# Nanobody mutations at a glutaredoxin surface

A methionine in a loop marked the site on the target, a glutaredoxin from Salipaludibacillus, with an aromatic, positively charged helix to one side and a Cys-Pro-Tyr-Cys motif to the other. All structures and binding outcomes below were computed, not measured.

Target: MESKLIVYTSNGCPYCKQVGEFLEDNHAEFEERNISENKDFFREWKAANAMGTPLTCFGEMQVLGCNEKKLREMIKVSKKKQA

Starting nanobody: QVKLEESGGGLVQAGRSLRLSCAASEHLSDFMSMGWFRQAPGKERESVAVIYTEFGETSYADSVKGRFTISRDNAKKTLYLQMNSLKPEDTAVYYCAAHGAYGPGGPSWGQGTQVTVSS

Folding the sequences together gives this model.
């Protein structure tokens, strides 16, 4: 079973674009879930005890904001499970 | 930097009510979420109530459901916590928290206001 990288985003979120670009630059596939435009995605985000965006998730791993060190660690884990 | 200032704490008898206020330096719509947290002596800080800007959603700790109500007044830039039927176990320092829609990291915190409930 393969887990997927998910980025929870919101309208007007400048760091959301920055995280998406970082993931693309590191050749990581991800799904964007905009919580401002989809109540189901909002409820997923709320259930993760999140208070802000962007929130990047892989399995139980979570990274809030544009923390490049933690994002690289998550990408490394995600590629091992996808291989 | 967001500034949050709590007020309304004090000493009250069990069964009575208090209303806490949290004045914010920014428009409340700029936050994705705001909340009240509390910390009793010797315990970890715990979530009490959270209000979300999106969809008007709220959440409450089980221990306060039906007794506490979170609300806000956007015109006054103020978050409220109405605390009814207070119990001695509600004694704690209460903190206001807010998280911006765009920023990395955790919520901004106020300085706290003491609530003491006597039997």
């Amino acid at each position: 079973m393969e887990s997927k990288l998910i980025v929870y985003t919101s309208n007007g979120c400048p760091y959301c674009k920055q995280v998406g670009e970082f993931l693309e630059d590191n050749h990581a596939e991800f799904e964007e879930r905009n919580i401002s435009e989809n109540k189901d995605f909002f409820r997923e985000w709320k259930a993760a005890n999140a208070m802000g965006t962007p929130l990047t998730c892989f399995g139980e791993m979570q990274v809030l904001g544009c923390n490049e060190k933690k994002l690289r660690e998550m990408i490394k884990v995600s590629k091992k499970k996808q291989a | 930097q967001v500034k949050l200032e709590e007020s309304g704490g004090g000493l009250v008898q069990a069964g009575r009510s208090l209303r806490l206020s949290c004045a914010a330096s920014e428009h409340l719509s700029d936050f994705m979420s705001m909340g009240w947290f509390r910390q009793a002596p010797g315990k970890e800080r715990e979530s009490v109530a959270v209000i979300y800007t999106e969809f008007g959603e709220t959440s409450y700790a089980d221990s306060v459901k039906g007794r506490f109500t979170i609300s806000r007044d956007n015109a006054k830039k103020t978050l409220y916590l109405q605390m009814n039927s207070l119990k001695p176990e509600d004694t704690a320092v209460y903190y206001c928290a807010a998280h911006g829609a765009y920023g990395p990291g955790g919520p901004s915190w106020g300085q706290g206001t003491q609530v003491t409930v006597s039997s």

Numbering is sequential along each chain, not an antibody scheme. Initially, the binder's CDR1 and framework lay against target Met51, CDR2 met the helix around target Phe42, and CDR3 reached the cysteine motif. Each variant was compared with its parent, the best design up to that point.

## Variant 1

With Met32Thr, Ser33Phe and Ala101Asn, predicted affinity was lower than the parent's. No reliable pose emerged. Binder Met32 had packed against target Ile35 and Trp45, and Ser33 had hydrogen-bonded to the target Met51 backbone, a bond phenylalanine's side chain cannot make.

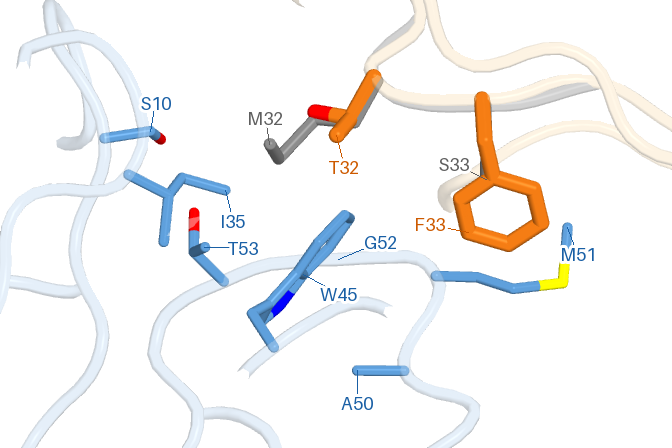
Met32Thr and Ser33Phe, overlaid on the parent's pose near target Trp45 and Met51, with old side chains gray, new ones orange and target residues blue. In every panel, a dashed line is a polar contact in that particular model; the text goes by what most predictions agree on, which may be fewer bonds.

## Variant 2

The predicted effect of Pro107Met on binding was roughly neutral. The proline had only grazed target Met51, so perhaps little was at stake, although the new pose was uncertain. The parent was kept.

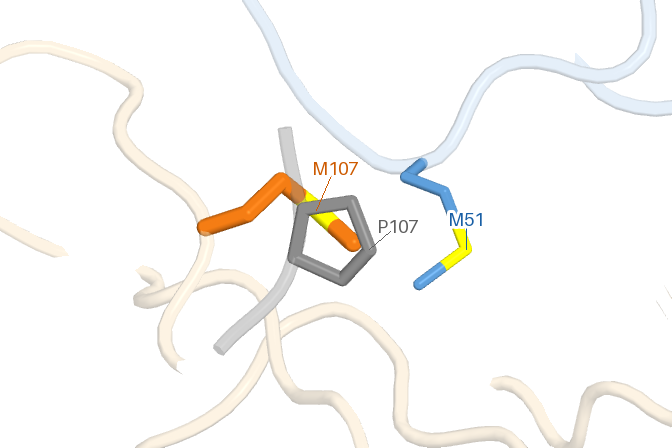
Pro107Met beside target Met51.

## Variant 3

The binder carrying Tyr52Phe, Glu57Leu, Ala101Phe and Gly106Phe showed a predicted loss of affinity. Its placement was unresolved. Binder Glu57 had formed salt bridges with target Lys39, Arg43 and Lys46, and removing its charge was one plausible cause.

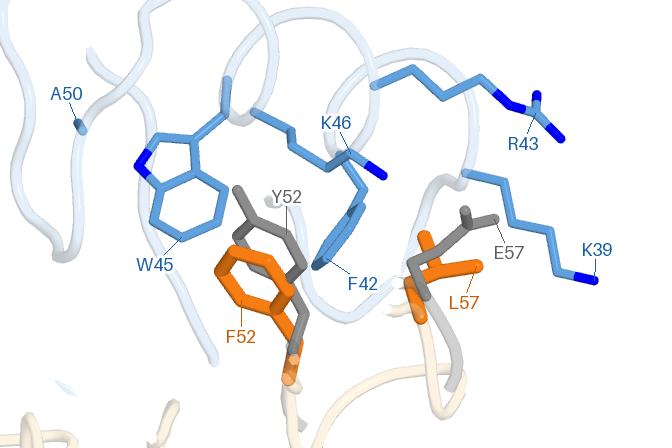
Tyr52Phe and Glu57Leu near target Lys39, Phe42, Arg43 and Lys46.

## Variant 4

Applied together, Glu54Asp, Tyr102Leu and Gly103Leu were predicted to be detrimental to binding. Binder Glu54 had hydrogen-bonded to target Ser36, and Tyr102 had rested on target Cys13 and Pro14. Without a dependable pose, the cause remained open.

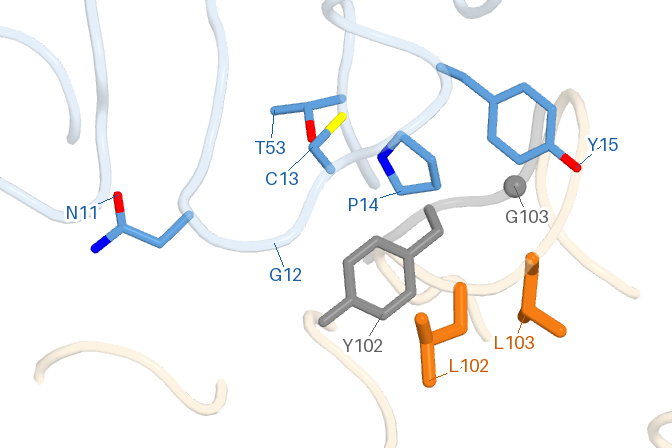
Tyr102Leu and Gly103Leu near target Cys13, Pro14 and Tyr15.

## Variant 5

For Glu54Leu with Tyr102Arg, computed affinity was higher. Binder Leu54 gave up the hydrogen bond to target Ser36 but packed on Ile35 as well as Ser36 and Phe42, suggesting that this patch suited a hydrocarbon side chain. Arg102 retained only target Pro14. Elsewhere, binder Ser33 gained packing on target Met51, while Met32 lost target Ser10 and Ile35. The variant became the parent.

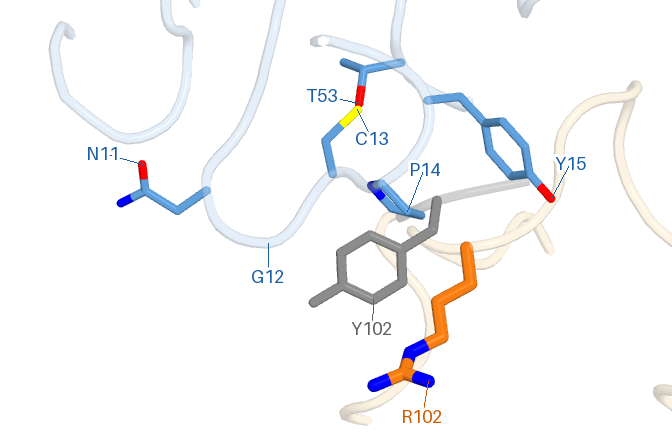
Tyr102Arg near target Cys13 and Pro14.

## Variant 6

The modelled effect of Met32Phe, Phe55Trp, Ala98Ser and Gly103Ala was unfavorable, and the pose was indeterminate. Binder Met32 had lain against target Trp45, and Phe55 against target Lys39 and Phe42. Bulkier side chains may have crowded these contacts.

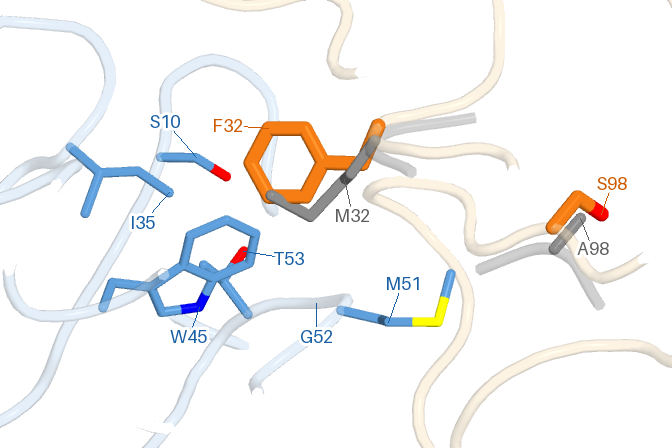
Met32Phe and Ala98Ser near target Trp45 and Met51.

## Variant 7

With Leu54Thr and Glu57Phe, the binder showed a large predicted loss of affinity and no credible pose. Threonine offered less nonpolar surface to target Ile35 and Phe42, and phenylalanine could not replace the salt bridges to target Lys39 and Lys46. Either may have mattered.

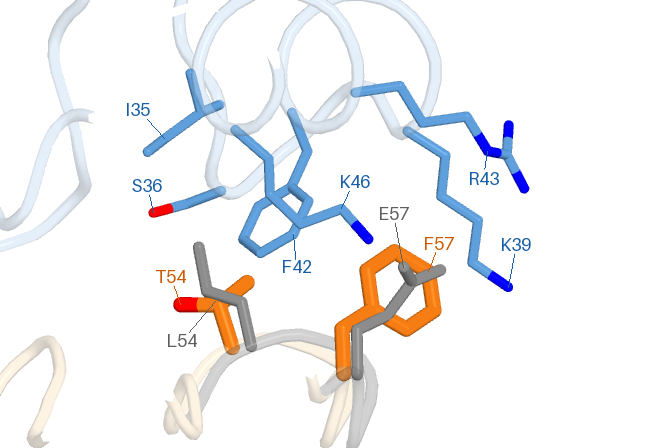
Leu54Thr and Glu57Phe near target Ile35, Lys39, Phe42 and Lys46.

## Variant 8

Leu54Phe with Phe55Ile was predicted to impair binding. Both original residues had packed on target Phe42. The replacements were also hydrophobic, so shape may have mattered, but the pose was too uncertain to confirm this.

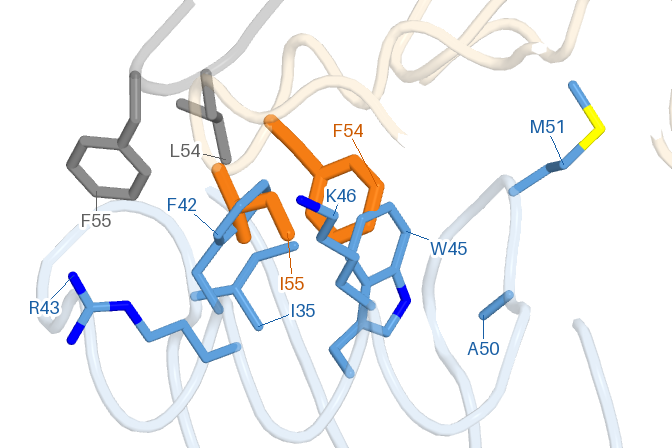
Leu54Phe and Phe55Ile, overlaid on the parent's pose, with target Ile35 and Phe42.

## Variant 9

The variant with Ser33Tyr, Gly35Ser, His99Ser and Gly103Ala had lower predicted affinity and could not be placed reliably. Binder Ser33 and His99 had both packed on target Met51. Tyrosine may have crowded that residue, while serine at 99 offered it less surface.

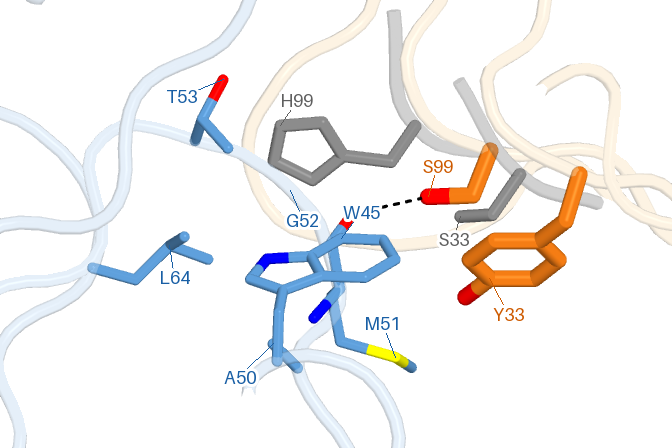
Ser33Tyr and His99Ser around target Met51 and Gly52.

## Variant 10

The predicted effect of Ala101Leu was favorable. Both side chains merely brushed target Gly12, Cys13 and Pro14, so the contacts did not explain the gain. The mutation was carried forward.

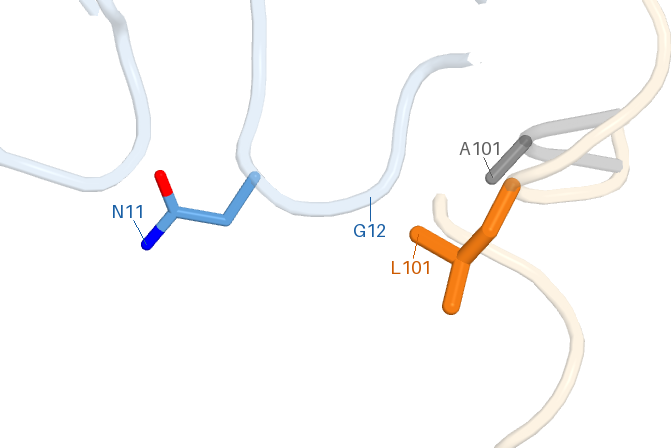
Ala101Leu near target Asn11 and Gly12.

## Variant 11

The binder carrying Met32Leu, His99Phe, Gly100Asp and Leu101Ile showed a predicted gain in affinity. Binder Leu32 added target Ile35 and Thr53 to its contacts, Phe99 reached beyond target Met51 and Gly52 to Leu64, and Ile101 settled on target Gly12. Asp100 made no lasting contact. Broader nonpolar packing was a likely reason, though no mutation was isolated. This became the parent.

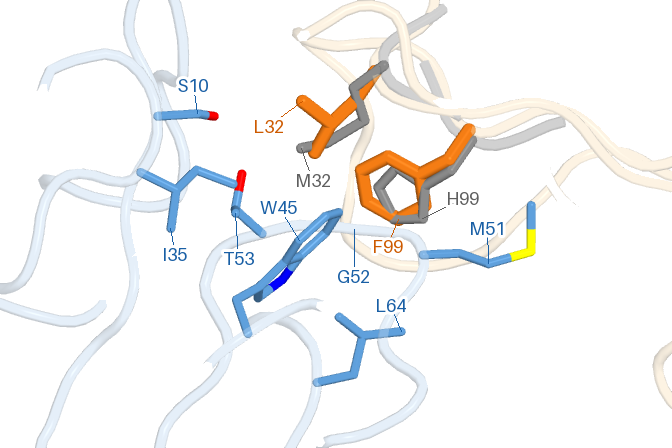
Met32Leu and His99Phe near target Trp45, Met51 and Leu64.

## Variant 12

Together, Phe99Val, Ile101Tyr, Gly103Ser and Pro104Lys were predicted to weaken binding. The shorter Val99 lost target Leu64, while Tyr101 still packed on target Gly12. Lys104 gained packing on target Tyr15 and a backbone-to-backbone hydrogen bond with Cys66, apparently without compensating.

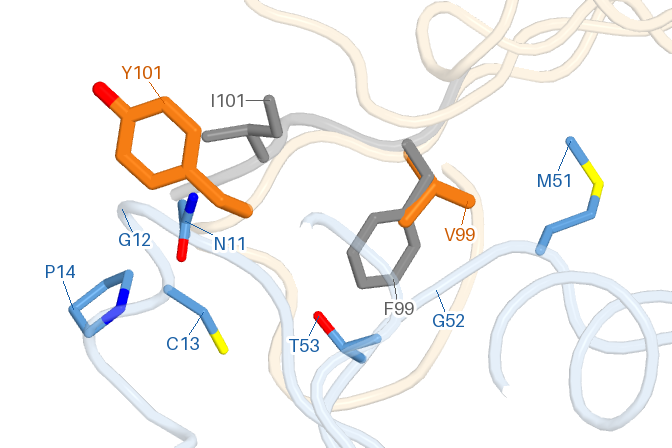
Phe99Val and Ile101Tyr near target Gly12, Met51 and Gly52.

## Variant 13

With Tyr52Phe, Glu57Thr, Arg102Asp and Gly105Ala, computed affinity was far lower, and no pose was trustworthy. Binder Tyr52, which had packed on target Phe42, Trp45 and Lys46, lost its hydroxyl. Position 57 again lost its negative charge, previously paired with target Lys46, a possible contributor.

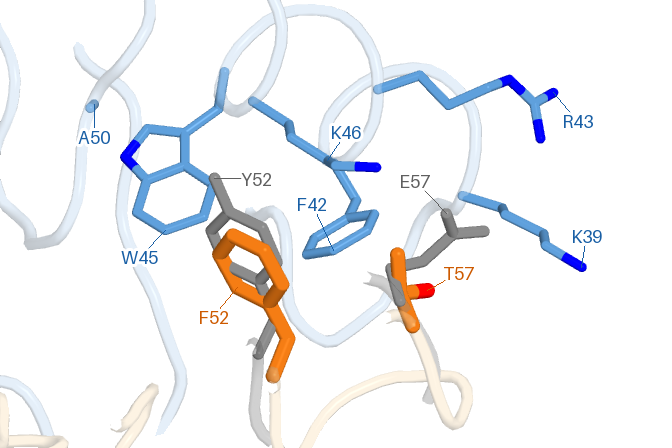
Tyr52Phe and Glu57Thr near target Phe42, Trp45 and Lys46.

## Variant 14

The predicted effect of Tyr52Trp with Gly103Ala was strongly detrimental, and the complex was poorly defined. Tryptophan may not have fitted where tyrosine lay against target Phe42, Trp45 and Lys46. However, Gly103Ala, at the edge of target Tyr15, appeared only in losing variants and could not be excluded.

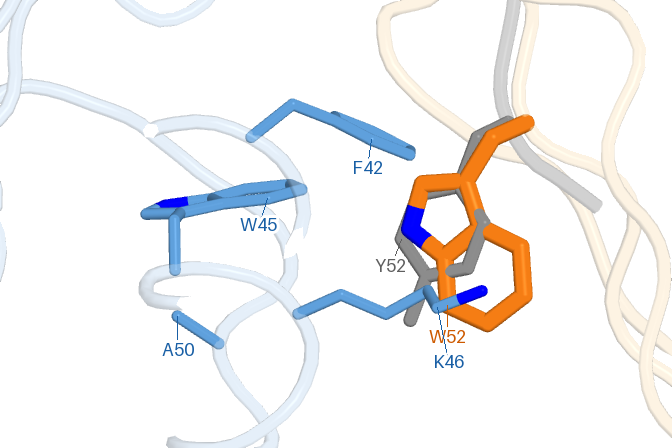
Tyr52Trp against target Phe42, Trp45 and Lys46.

## Variant 15

With Asp30Ser, Phe31Leu and Gly103Arg, the binder showed a modelled gain in affinity. Positions 30 and 31 made no persistent contact, and Arg103, like glycine, only skimmed target Tyr15. Binder Pro107 gained packing on target Met51, while Leu32 lost target Ile35 and Thr53. These shifts offered no clear explanation. All three mutations were retained.

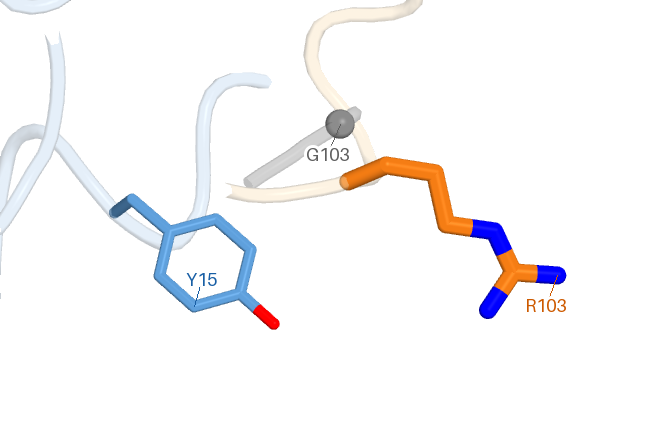
Gly103Arg beside target Tyr15.

## Variant 16

Ser29Leu, Gly56Ser and Gly105Asp were together predicted to be about neutral for binding. None of these positions engaged the target steadily, before or after. The parent was kept.

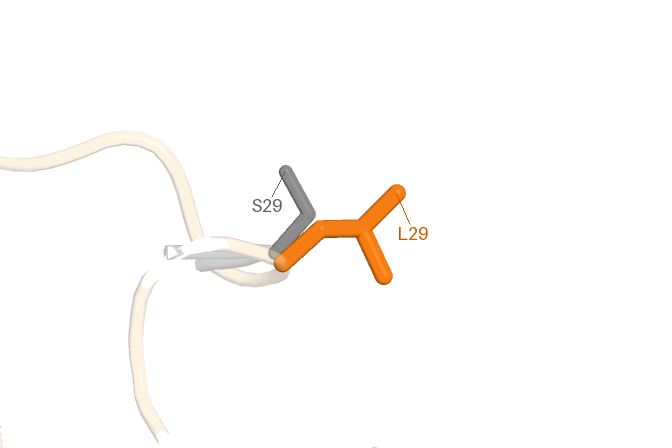
Ser29Leu, with no target residue close enough to draw.

## Variant 17

With Ile101Thr, predicted affinity was about the same. Threonine kept the packing on target Cys13 and exchanged that on Gly12 for a hydrogen bond to its backbone, apparently an even trade. Isoleucine stayed.

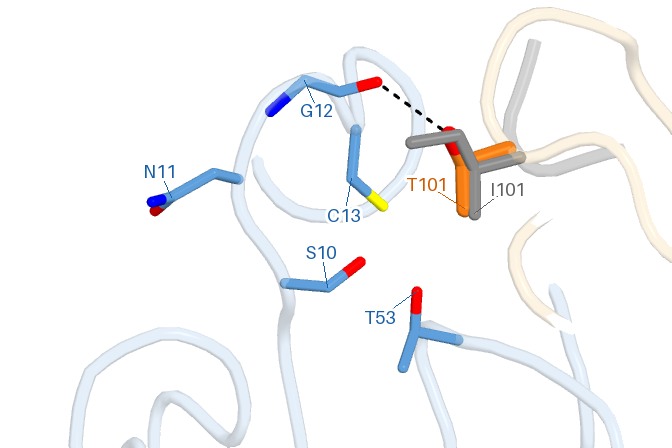
Ile101Thr near target Gly12 and Cys13.

## Variant 18

The predicted effect of Phe99Met was severely detrimental. Methionine kept target Met51 and Gly52 but lost Thr53 and Leu64, and binder Ser33 no longer packed on target Met51. The flexible chain probably could not replace a broad, rigid ring.

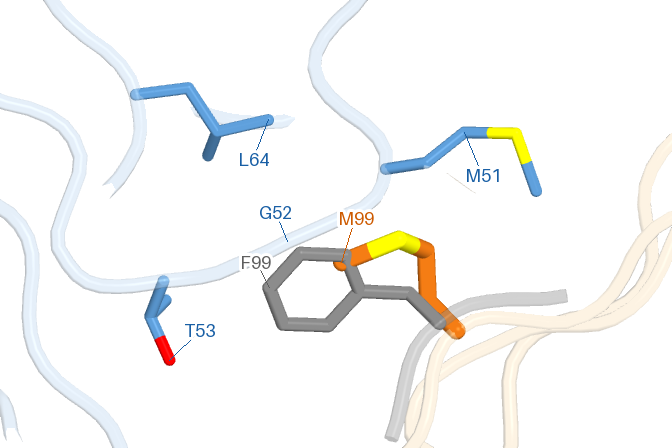
Phe99Met among target Met51, Gly52, Thr53 and Leu64.

## The resulting design

Variant 15 was the best overall. Its predicted binding was far better than that of the starting design, with moderate confidence in the interface.

Final nanobody: QVKLEESGGGLVQAGRSLRLSCAASEHLSSLLSMGWFRQAPGKERESVAVIYTLFGETSYADSVKGRFTISRDNAKKTLYLQMNSLKPEDTAVYYCAAFDIRRPGGPSWGQGTQVTVSS

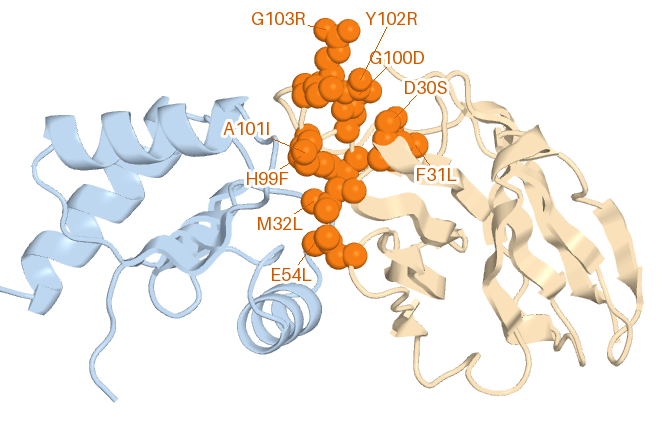
The final complex, with the target pale blue, the binder pale orange and side chains differing from the start as orange spheres.

## What the predictions favored

The predictions favored enclosing target Met51 with binder Ser33, Phe37, Ala97, Phe99 and Pro107. The clearest requirement was phenylalanine at 99, spanning target Met51 to Leu64. Serine at 33 supplied a hydrogen bond to the target backbone, and leucine at 32 covered target Trp45.

Along the helix, the preferred binder residues were Tyr52, Leu54 and Phe55 around target Phe42, with an acidic Glu57 facing target Lys39, Arg43 and Lys46. This evidence came from combined mutations. Near target Gly12 and Cys13, leucine improved on alanine at binder position 101, and isoleucine and threonine were comparable.

The predictions argued against methionine at 99 and, less directly, against smaller residues there, aromatics at 32 or 33, replacing Tyr52, and removing the charge at 57.